The target is a bacterial VRR-NUC domain-containing protein: MASQKHQFIVGLVIKKIRQAGYEITAVDGKYPGLLGDKLPTPPTVLRHRPDVVGINEAGQVCIGEAKTEEDAFSKRTIEQIDDFSMLELNGFLCELTIGVPADIKTAFVSLLRSYGFISRKNINVFYVPSEIISDKTTKF

The starting antibody Fv, numbered sequentially along each chain: VH: EVQLQQSGTVLARPGASVKMSCEASGYSLTGYSLHWVKQRPGQGLEWIGAIDLESLKTSYIQKFKGKAKLTAVTSTTSVYMELSSLTNEDSAVYYCTLIDNRHGNYYWGQGTLVTVSA VL: EIVLTQSPVTLSVTPGDSVSLSCRASRDVHHQLHWFQQTSHESPRLLIKYGPLRASGIPSRFSGSGSGTDFTLSINSVETEDFGMYFCQQSEDDAYTFGGGTKLEIK

Predicted complex (target, then binder):
Amino acid sequence: MASQKHQFIVGLVIKKIRQAGYEITAVDGKYPGLLGDKLPTPPTVLRHRPDVVGINEAGQVCIGEAKTEEDAFSKRTIEQIDDFSMLELNGFLCELTIGVPADIKTAFVSLLRSYGFISRKNINVFYVPSEIISDKTTKF
Amino acid sequence: EVQLQQSGTVLARPGASVKMSCEASGYSLTGYSLHWVKQRPGQGLEWIGAIDLESLKTSYIQKFKGKAKLTAVTSTTSVYMELSSLTNEDSAVYYCTLIDNRHGNYYWGQGTLVTVSA
Amino acid sequence: EIVLTQSPVTLSVTPGDSVSLSCRASRDVHHQLHWFQQTSHESPRLLIKYGPLRASGIPSRFSGSGSGTDFTLSINSVETEDFGMYFCQQSEDDAYTFGGGTKLEIK
């Protein structure tokens, strides 16, 4: 089950992916303020189910993931980053967008470096300030 | 809420086998595995092996391959460890621990004391 | 199998002291290193996971640092309930291993 913090970060991931020119085709959970109610849950991709899937006009796929302090460092997270950033679909390498709390930025960058993910140009990480997360005035 | 209950104290003779249980409640099967840990009196913690509760895949440290056997009953969330060919070196407390692999949380049973004596 | 070497073996301190416990891995475990406390004859308790992250309900006087092969557990201002055994444990390999432990005892 997704926490409220996780759901909030997924909402920001959706916004980032759309700003990059992707149409969202699947999402885990409901985001009626952003997407309406009719999108399917994403399928399992390789080993894991992504939070968000989008596609652009060229047919390139973007995968979105939200992480929290509680799950960002798990072996599941390492597998998701590896799988989703190496996936080729429709003749394109998939883009991977990850939203992470800013409070753990230093440790998360260390994680990415230790597994060699820092060199993968299709991994896009953005950091969410804690004051935005703790302020519940933003709704999706 | 996750709760683990282990089976009671075992008195066994050398060369026998023992089968102990760990019953877990309050969790879903996805992303969980159940692990076993040995602790001899006055000694540290020694990992034995694990069973993934969704796939039933097992792993063991080399020392316990052929010595310990992990099985699970999927409908009741019960996990069993069988130790074979018991010696005095097997006298220990055996803990089960349920691990949430998505979040890295550990939930421990109370331990099962096994005493092997002639 | 990955060997974890803890030091010191024993640490004798007075309540209020601050201490650091070391765990060194024989191979790169990245951030898959966790710390457990065991007091008296109780089951182990998770303190720190993945190098720096406190487990739920763990007091802020406990902190973890390090990655790769060198890890540290720090206790700022030791309290009387903190005395006992401390173990590190790696989850990088399918076969998990524990360190030999550090005993924190009252001076």

All structures and changes in binding described here are computed, not measured.

## Heavy-chain 105

Problem. Heavy-chain Asn105, in CDR-H3, grazes the target's Glu70. If N105H were made, would binding suffer?

Solution. Yes, predicted binding suffers. The mutant has no reliable pose, so contacts cannot explain why. The starting design remains the parent sequence.

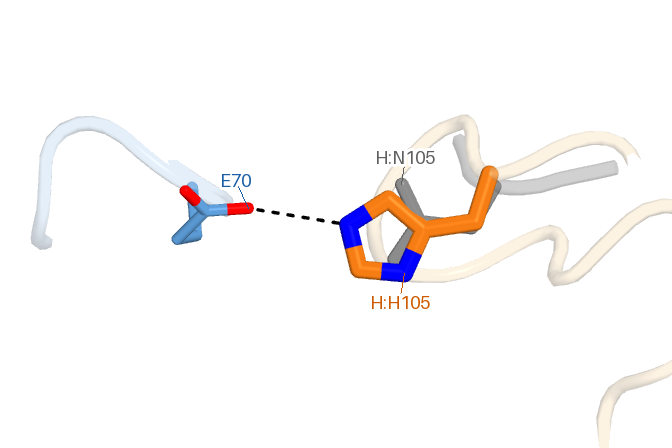
Heavy-chain N105H near Glu70, with the old side chain gray, the new one orange and target residues blue. Throughout, dashed lines are the polar contacts of just the one model drawn; the description keeps to bonds found in a majority of the models.

## Heavy-chain 102, light-chain 49

Problem. Heavy-chain Arg102 makes a backbone hydrogen bond to target Ser74 and lies against the like-charged Arg76. Light-chain Lys49, in the framework, forms a salt bridge with target Glu70. What do R102D and K49H together do to affinity?

Solution. They lower predicted affinity, and the pose is uncertain. Histidine is shorter than lysine and mostly neutral, so losing the salt bridge may outweigh any relief of repulsion.

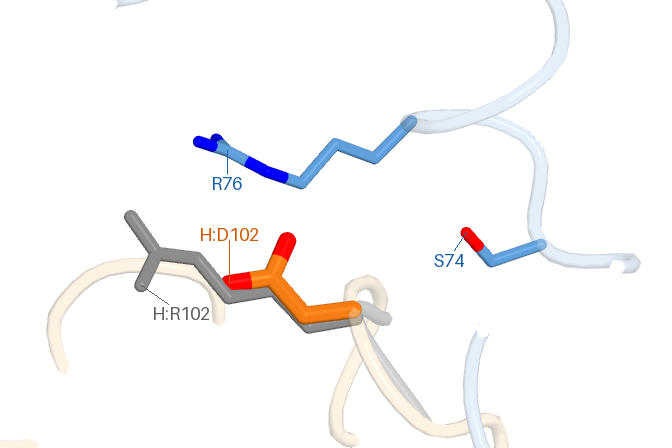
Heavy-chain R102D with target Ser74 and Arg76.

## Light-chain 49

Problem. A colleague thinks light-chain K49L, replacing the lysine paired with target Glu70, binds more poorly than the parent sequence. Is that true?

Solution. Yes, the prediction agrees. No dependable pose emerges, but leucine cannot form a salt bridge, and this lone change suggests that the lysine matters.

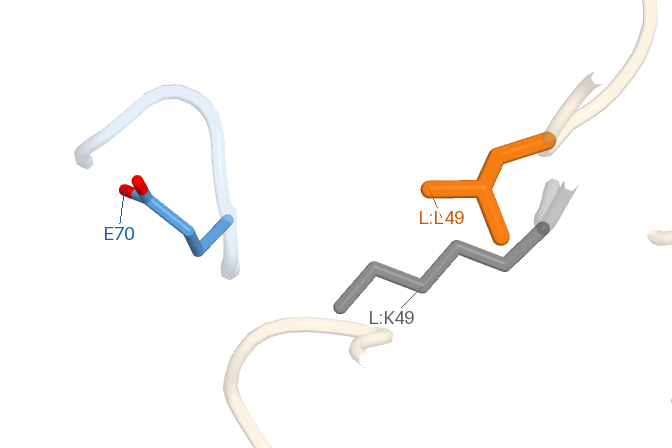
Light-chain K49L with target Glu70.

## Heavy-chain 102 and light-chain 49 again

Problem. If heavy-chain R102H, beside target Ser74 and Arg76, were combined with light-chain K49R, opposite Glu70, would binding suffer?

Solution. Yes, computed binding weakens, with no trustworthy pose. Arginine keeps the charge at 49, so the site may also need lysine's shape, or His102 may be responsible.

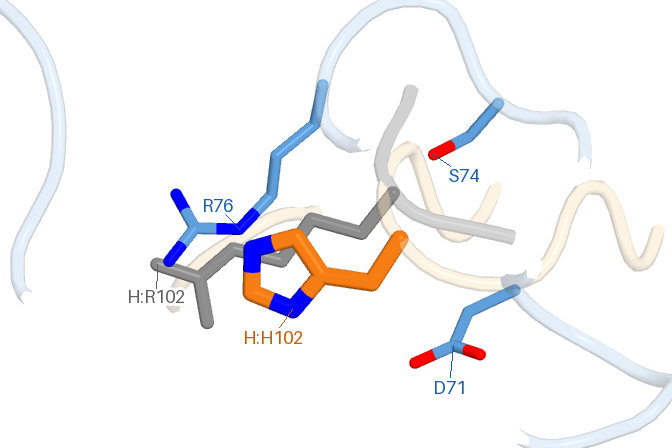
Heavy-chain R102H with target Asp71, Ser74 and Arg76.

## Heavy-chain 102 and 103

Problem. Heavy-chain Arg102 rests on target Arg76, and its neighbor His103 on Glu70 and Asp71. What do R102Y and H103Y do to affinity?

Solution. Predicted affinity falls, and the model cannot place the mutant with confidence. Two large aromatic rings may suit this charged patch poorly.

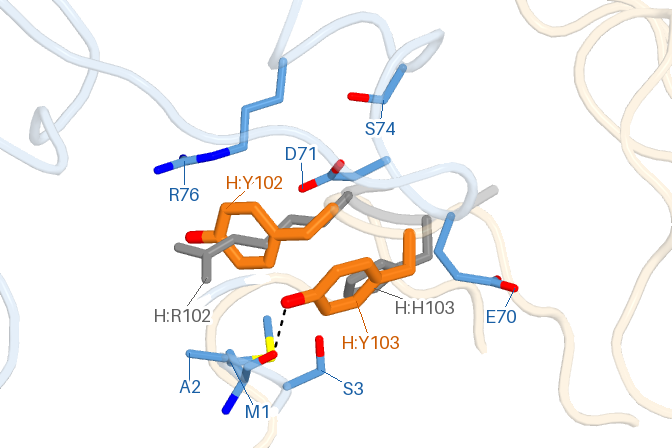
Heavy-chain R102Y and H103Y with target residues including Glu70, Asp71, Ser74 and Arg76.

## Heavy-chain 102, light-chain 50

Problem. Heavy-chain Arg102 faces target Arg76, while light-chain Tyr50, in CDR-L2, lies against Phe73 and Ser74. Is the R102D plus Y50W mutant a poorer binder?

Solution. No, it is predicted to bind more strongly and becomes the parent sequence. Asp102 contacts Arg76 without the Ser74 hydrogen bond, Trp50 reaches Glu70 as well as Phe73 and Ser74, and heavy-chain His103 leaves Asp71. Less repulsion and a broader ring could both help. The earlier setback with R102D may therefore reflect its partner, K49H.

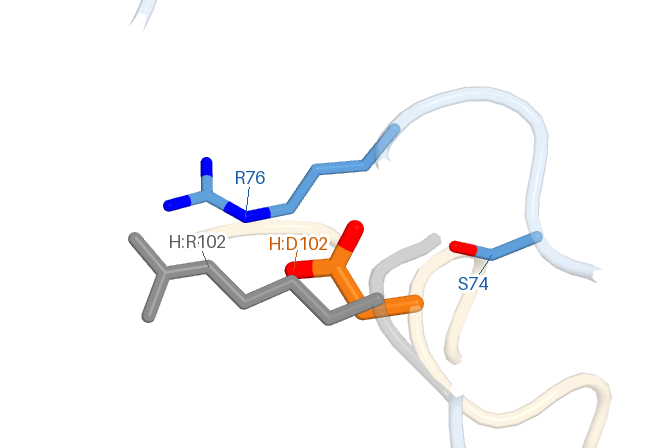
Heavy-chain R102D with target Ser74 and Arg76.

## Light-chain 92

Problem. Light-chain Glu92, in CDR-L3, hydrogen-bonds through its backbone to target Lys75. If E92K were made, would binding suffer?

Solution. Yes, predicted binding suffers badly, and no firm pose is found. A positive charge next to Lys75 is probably repelled.

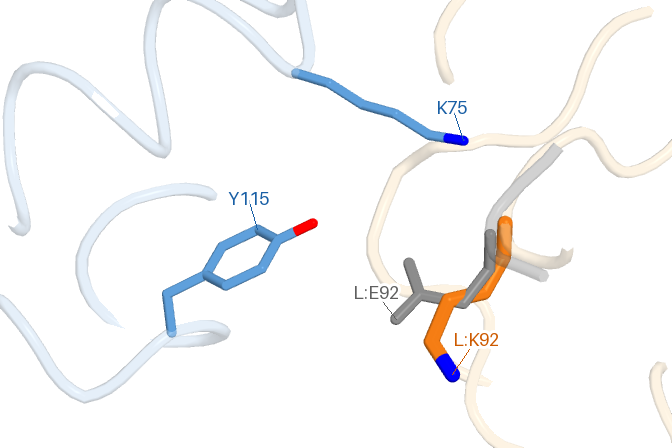
Light-chain E92K with target Lys75 and Tyr115.

## Heavy-chain 101, light-chain 30

Problem. Heavy-chain Asn101 brushes target Ser74, and light-chain His30, in CDR-L1, sits against Ser114 and Tyr115. What do N101K and H30G do to affinity?

Solution. They sharply lower computed affinity and leave the pose unresolved. Glycine removes a ring from the target's helix, and lysine adds positive charge toward Lys75 and Arg76. Either could be costly.

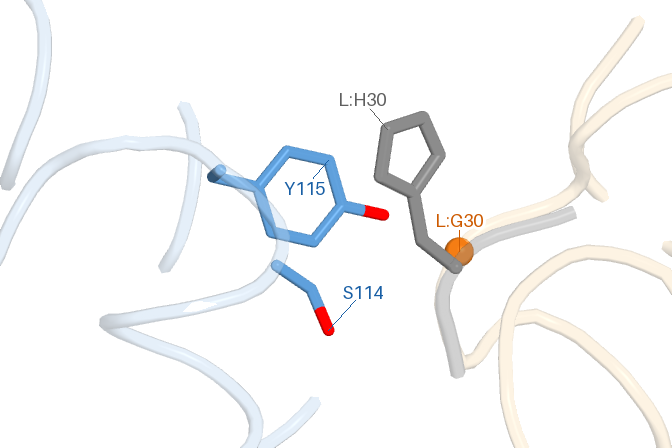
Light-chain H30G with target Ser114 and Tyr115.

## Light-chain 52 and 91

Problem. Light-chain Pro52 just reaches target Ala107, and Ser91 makes a backbone hydrogen bond to Lys75. Does the P52G plus S91G mutant bind more poorly?

Solution. Yes, it is expected to. Gly91 keeps the bond, but Gly52 has no lasting contact. Light-chain Gln32 loses its packing on Lys75, and Leu53 on Phe73. Gains elsewhere do not compensate: heavy-chain Asp102 forms a salt bridge with Arg76, and light-chain His30 and Glu92 hydrogen-bond to Ser114's backbone and Tyr115, respectively. The glycines may loosen both loops.

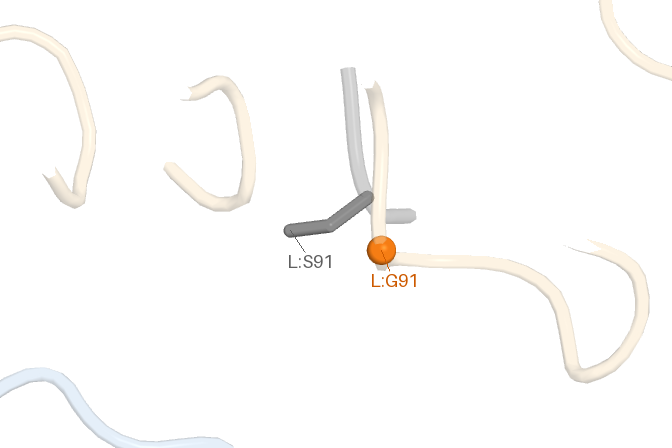
Light-chain S91G, with no target residue near enough to draw.

## Light-chain 30 and 31

Problem. Light-chain His30 contacts target Ser114 and Tyr115, while His31 hydrogen-bonds to Ser110 and lies against it and Leu111. If H30N and H31R were made, would binding suffer?

Solution. Yes, severely, in the prediction. No reliable pose remains. The compact rings probably fit this helix better than a small amide and a long, charged side chain do.

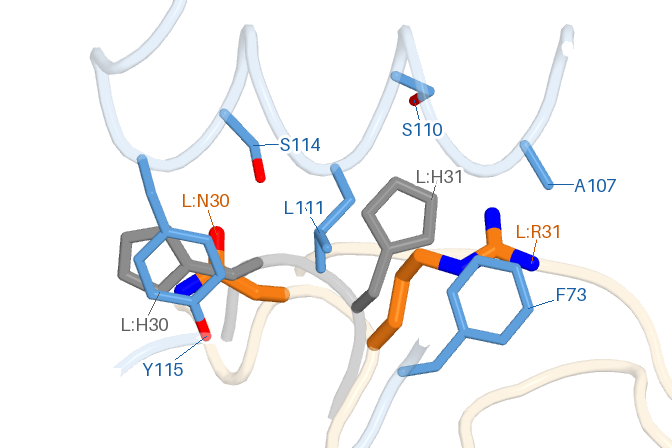
Light-chain H30N and H31R with target residues including Ser110, Leu111, Ser114 and Tyr115.

## Light-chain 32 and 50

Problem. Light-chain Gln32 hydrogen-bonds to the backbone of target Phe73 and touches Lys75. Trp50 covers Glu70, Phe73 and Ser74. What do Q32D and W50N do to affinity?

Solution. Predicted affinity drops steeply, and the pose is uncertain. Aspartate cannot donate a hydrogen bond as glutamine does, and asparagine offers far less surface than tryptophan, so both holds on Phe73 may weaken.

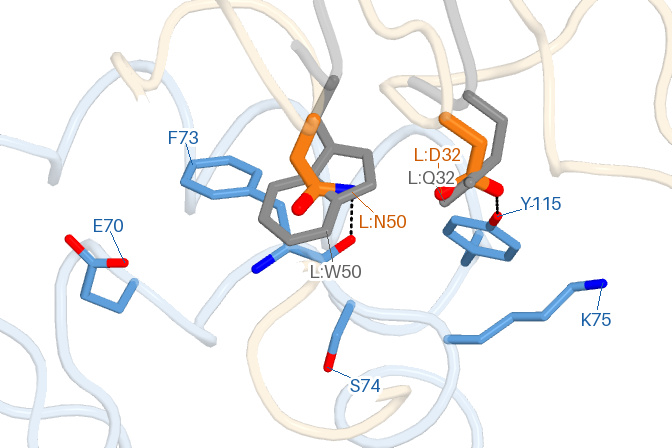
Light-chain Q32D and W50N with target residues including Glu70, Phe73, Ser74 and Lys75.

## Light-chain 31 and 50

Problem. Light-chain His31 contacts target Ser110 and Leu111, and Trp50 spans Glu70, Phe73 and Ser74. Is a colleague right that H31F with W50Y binds more poorly?

Solution. Yes, far more poorly in the model. Phe31 keeps the packing and adds Ser114, but loses the hydrogen bond to Ser110. Tyr50 no longer reaches Glu70, although heavy-chain His103 regains Asp71. Simply keeping both positions aromatic appears insufficient.

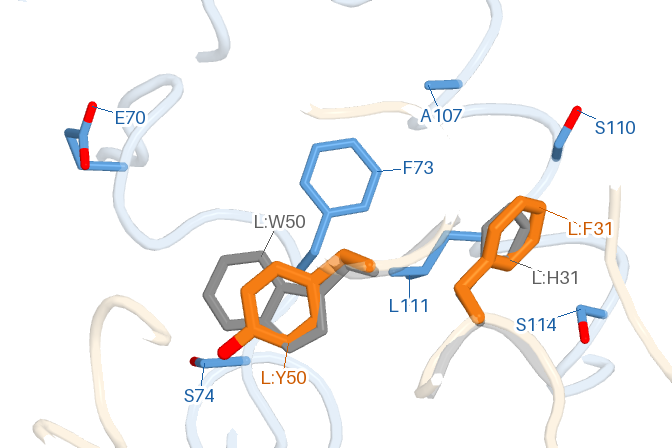
Light-chain H31F and W50Y with target residues including Glu70, Phe73, Ser110 and Leu111.

## Light-chain 52 and 92

Problem. Light-chain Pro52 skims target Ala107, and Glu92 bonds through its backbone to Lys75. If P52F and E92F were made, would binding suffer?

Solution. No, predicted binding improves greatly, and this mutant becomes the parent sequence. Phe52 nestles against Phe73, Ile104 and Ala107, while Phe92 keeps the backbone bond. Light-chain His30 gains a hydrogen bond to Ser114, and Leu53 loses Phe73. Filling the hydrophobic patch is a likely reason, though neither change is tested alone.

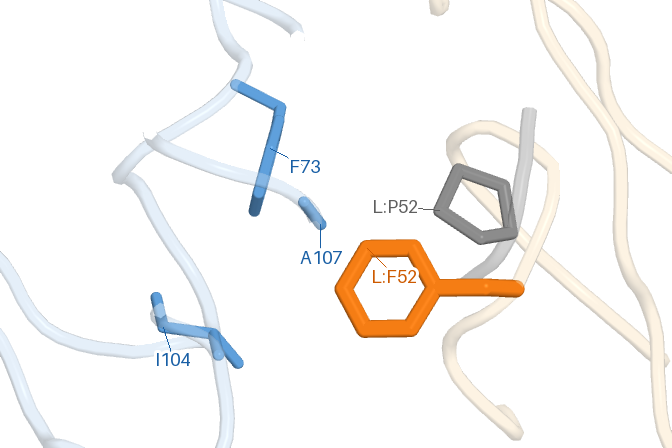
Light-chain P52F with target Phe73, Ile104 and Ala107.

## Light-chain 53 and 93

Problem. Light-chain Leu53 rests on target Glu69 and Glu70, and Asp93 grazes Lys75. What do L53F and D93E do to affinity?

Solution. They lower predicted affinity substantially. Phe53 retains only Glu69, and Glu93 still hardly meets Lys75. Light-chain Trp50 gains Asp71, but His31 loses Leu111. The larger ring may shift the fit of neighboring loops.

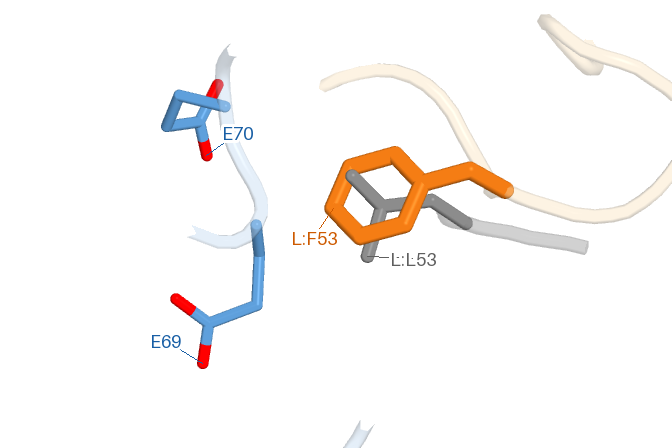
Light-chain L53F with target Glu69 and Glu70.

## Light-chain 50 and 52

Problem. Light-chain Trp50 contacts target Glu70, Phe73 and Ser74, and Phe52 contacts Phe73, Ile104 and Ala107. Is the W50L plus F52Y mutant a poorer binder?

Solution. Yes, it is predicted to be much poorer, with no dependable pose. Leucine gives up the broad ring, and tyrosine may push a hydroxyl into a nonpolar patch.

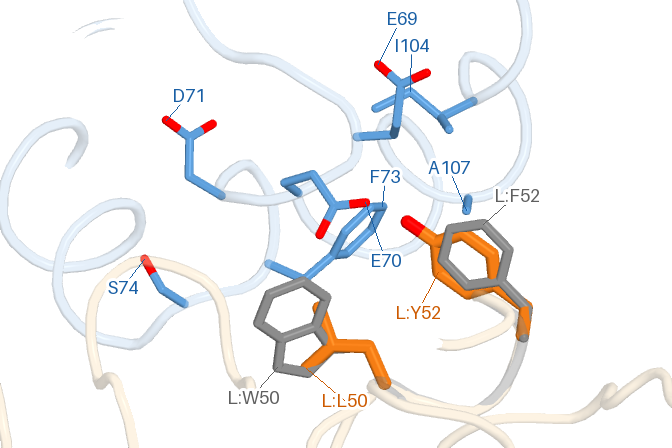
Light-chain W50L and F52Y laid onto the parent sequence's pose, with target residues including Glu70, Phe73, Ile104 and Ala107.

## Heavy-chain 101

Problem. Heavy-chain Asn101 makes only glancing contact with target Ser74. If N101E were made, would binding suffer?

Solution. No, computed binding improves, and the change joins the parent sequence. Glu101 touches Ser74 just as lightly, so contacts do not explain the gain. Longer-range attraction to Lys75 and Arg76 is possible, and would fit the poor result of the mutant containing N101K.

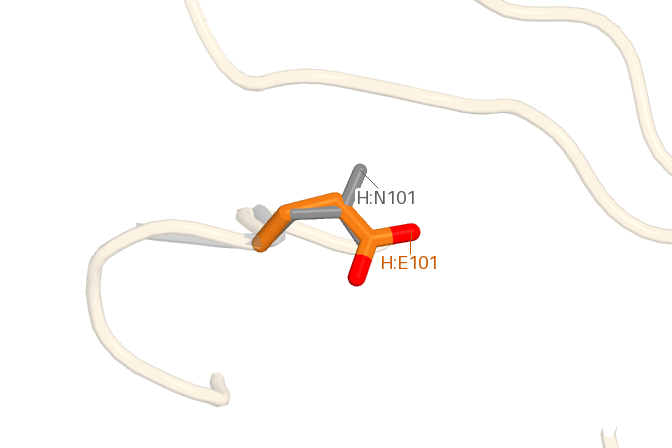
Heavy-chain N101E, with no target residue near enough to draw.

## Light-chain 31 and 96

Problem. Light-chain His31 now lies against target Phe73, Ser110 and Leu111, and Tyr96 brushes Lys75. What do H31L and Y96F do to affinity?

Solution. Predicted affinity falls sharply. Leu31 keeps only Leu111, while Phe96 stays marginal. Light-chain His30 gains a hydrogen bond to Ser114's backbone and Phe92 reaches Tyr115, but Leu53 loses Glu70. Histidine's flat, polar ring may link the target's loop and helix better than leucine can.

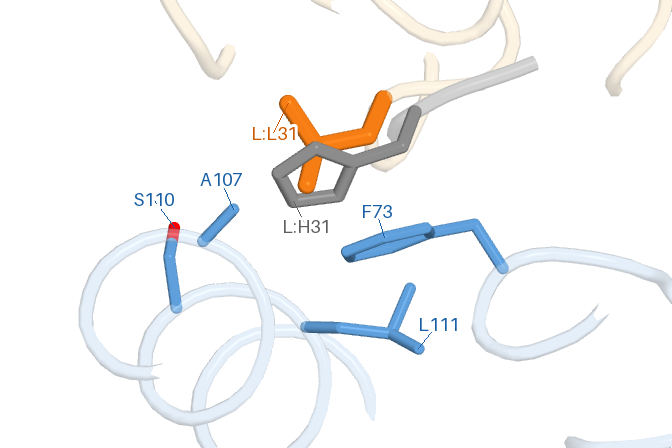
Light-chain H31L with target Phe73, Ala107, Ser110 and Leu111.

## What the target wants

The best design carries heavy-chain N101E and R102D with light-chain Y50W, P52F and E92F. It has a confident pose and is predicted to bind far better than the start.

Its sequence: VH: EVQLQQSGTVLARPGASVKMSCEASGYSLTGYSLHWVKQRPGQGLEWIGAIDLESLKTSYIQKFKGKAKLTAVTSTTSVYMELSSLTNEDSAVYYCTLIDEDHGNYYWGQGTLVTVSA VL: EIVLTQSPVTLSVTPGDSVSLSCRASRDVHHQLHWFQQTSHESPRLLIKWGFLRASGIPSRFSGSGSGTDFTLSINSVETEDFGMYFCQQSFDDAYTFGGGTKLEIK

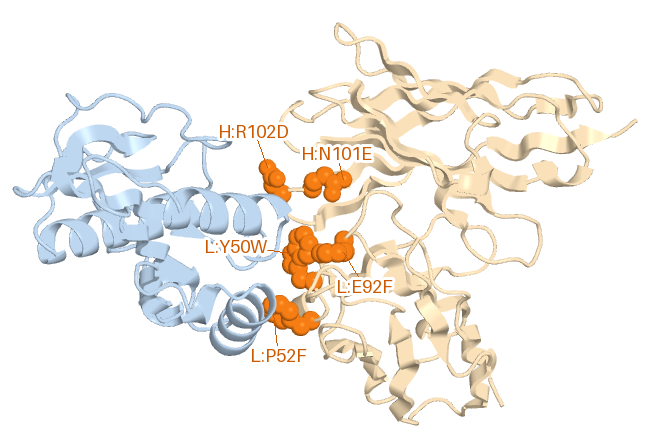
The final complex, with the target pale blue, the binder pale orange and changed side chains as orange spheres.

The light chain carries most of the interface. The predictions favor large rings around target Phe73: Trp50, which also hydrogen-bonds to Glu70's backbone, and Phe52, which reaches Ile104 and Ala107. They favor keeping Gln32 as a donor to Phe73's backbone, Lys49 for the Glu70 salt bridge, Leu53 against Glu69 and Glu70, and His30 and His31 along the helix from Ser110 to Tyr115. Light-chain Ser91 and Phe92 hold Lys75 through backbone bonds, so 92 need not be acidic.

In the heavy chain, the predictions favor acidic residues at 101 and 102, toward the target's Lys75 and Arg76, with His103 kept against Glu70 and asparagine rather than histidine at 105.

They argue against adding positive charge near Lys75, replacing light-chain Lys49 or either CDR-L1 histidine, shrinking Trp50, and putting glycines in the contact loops. Most of these preferences come from paired changes, so they are firmer for the combinations than for any single residue.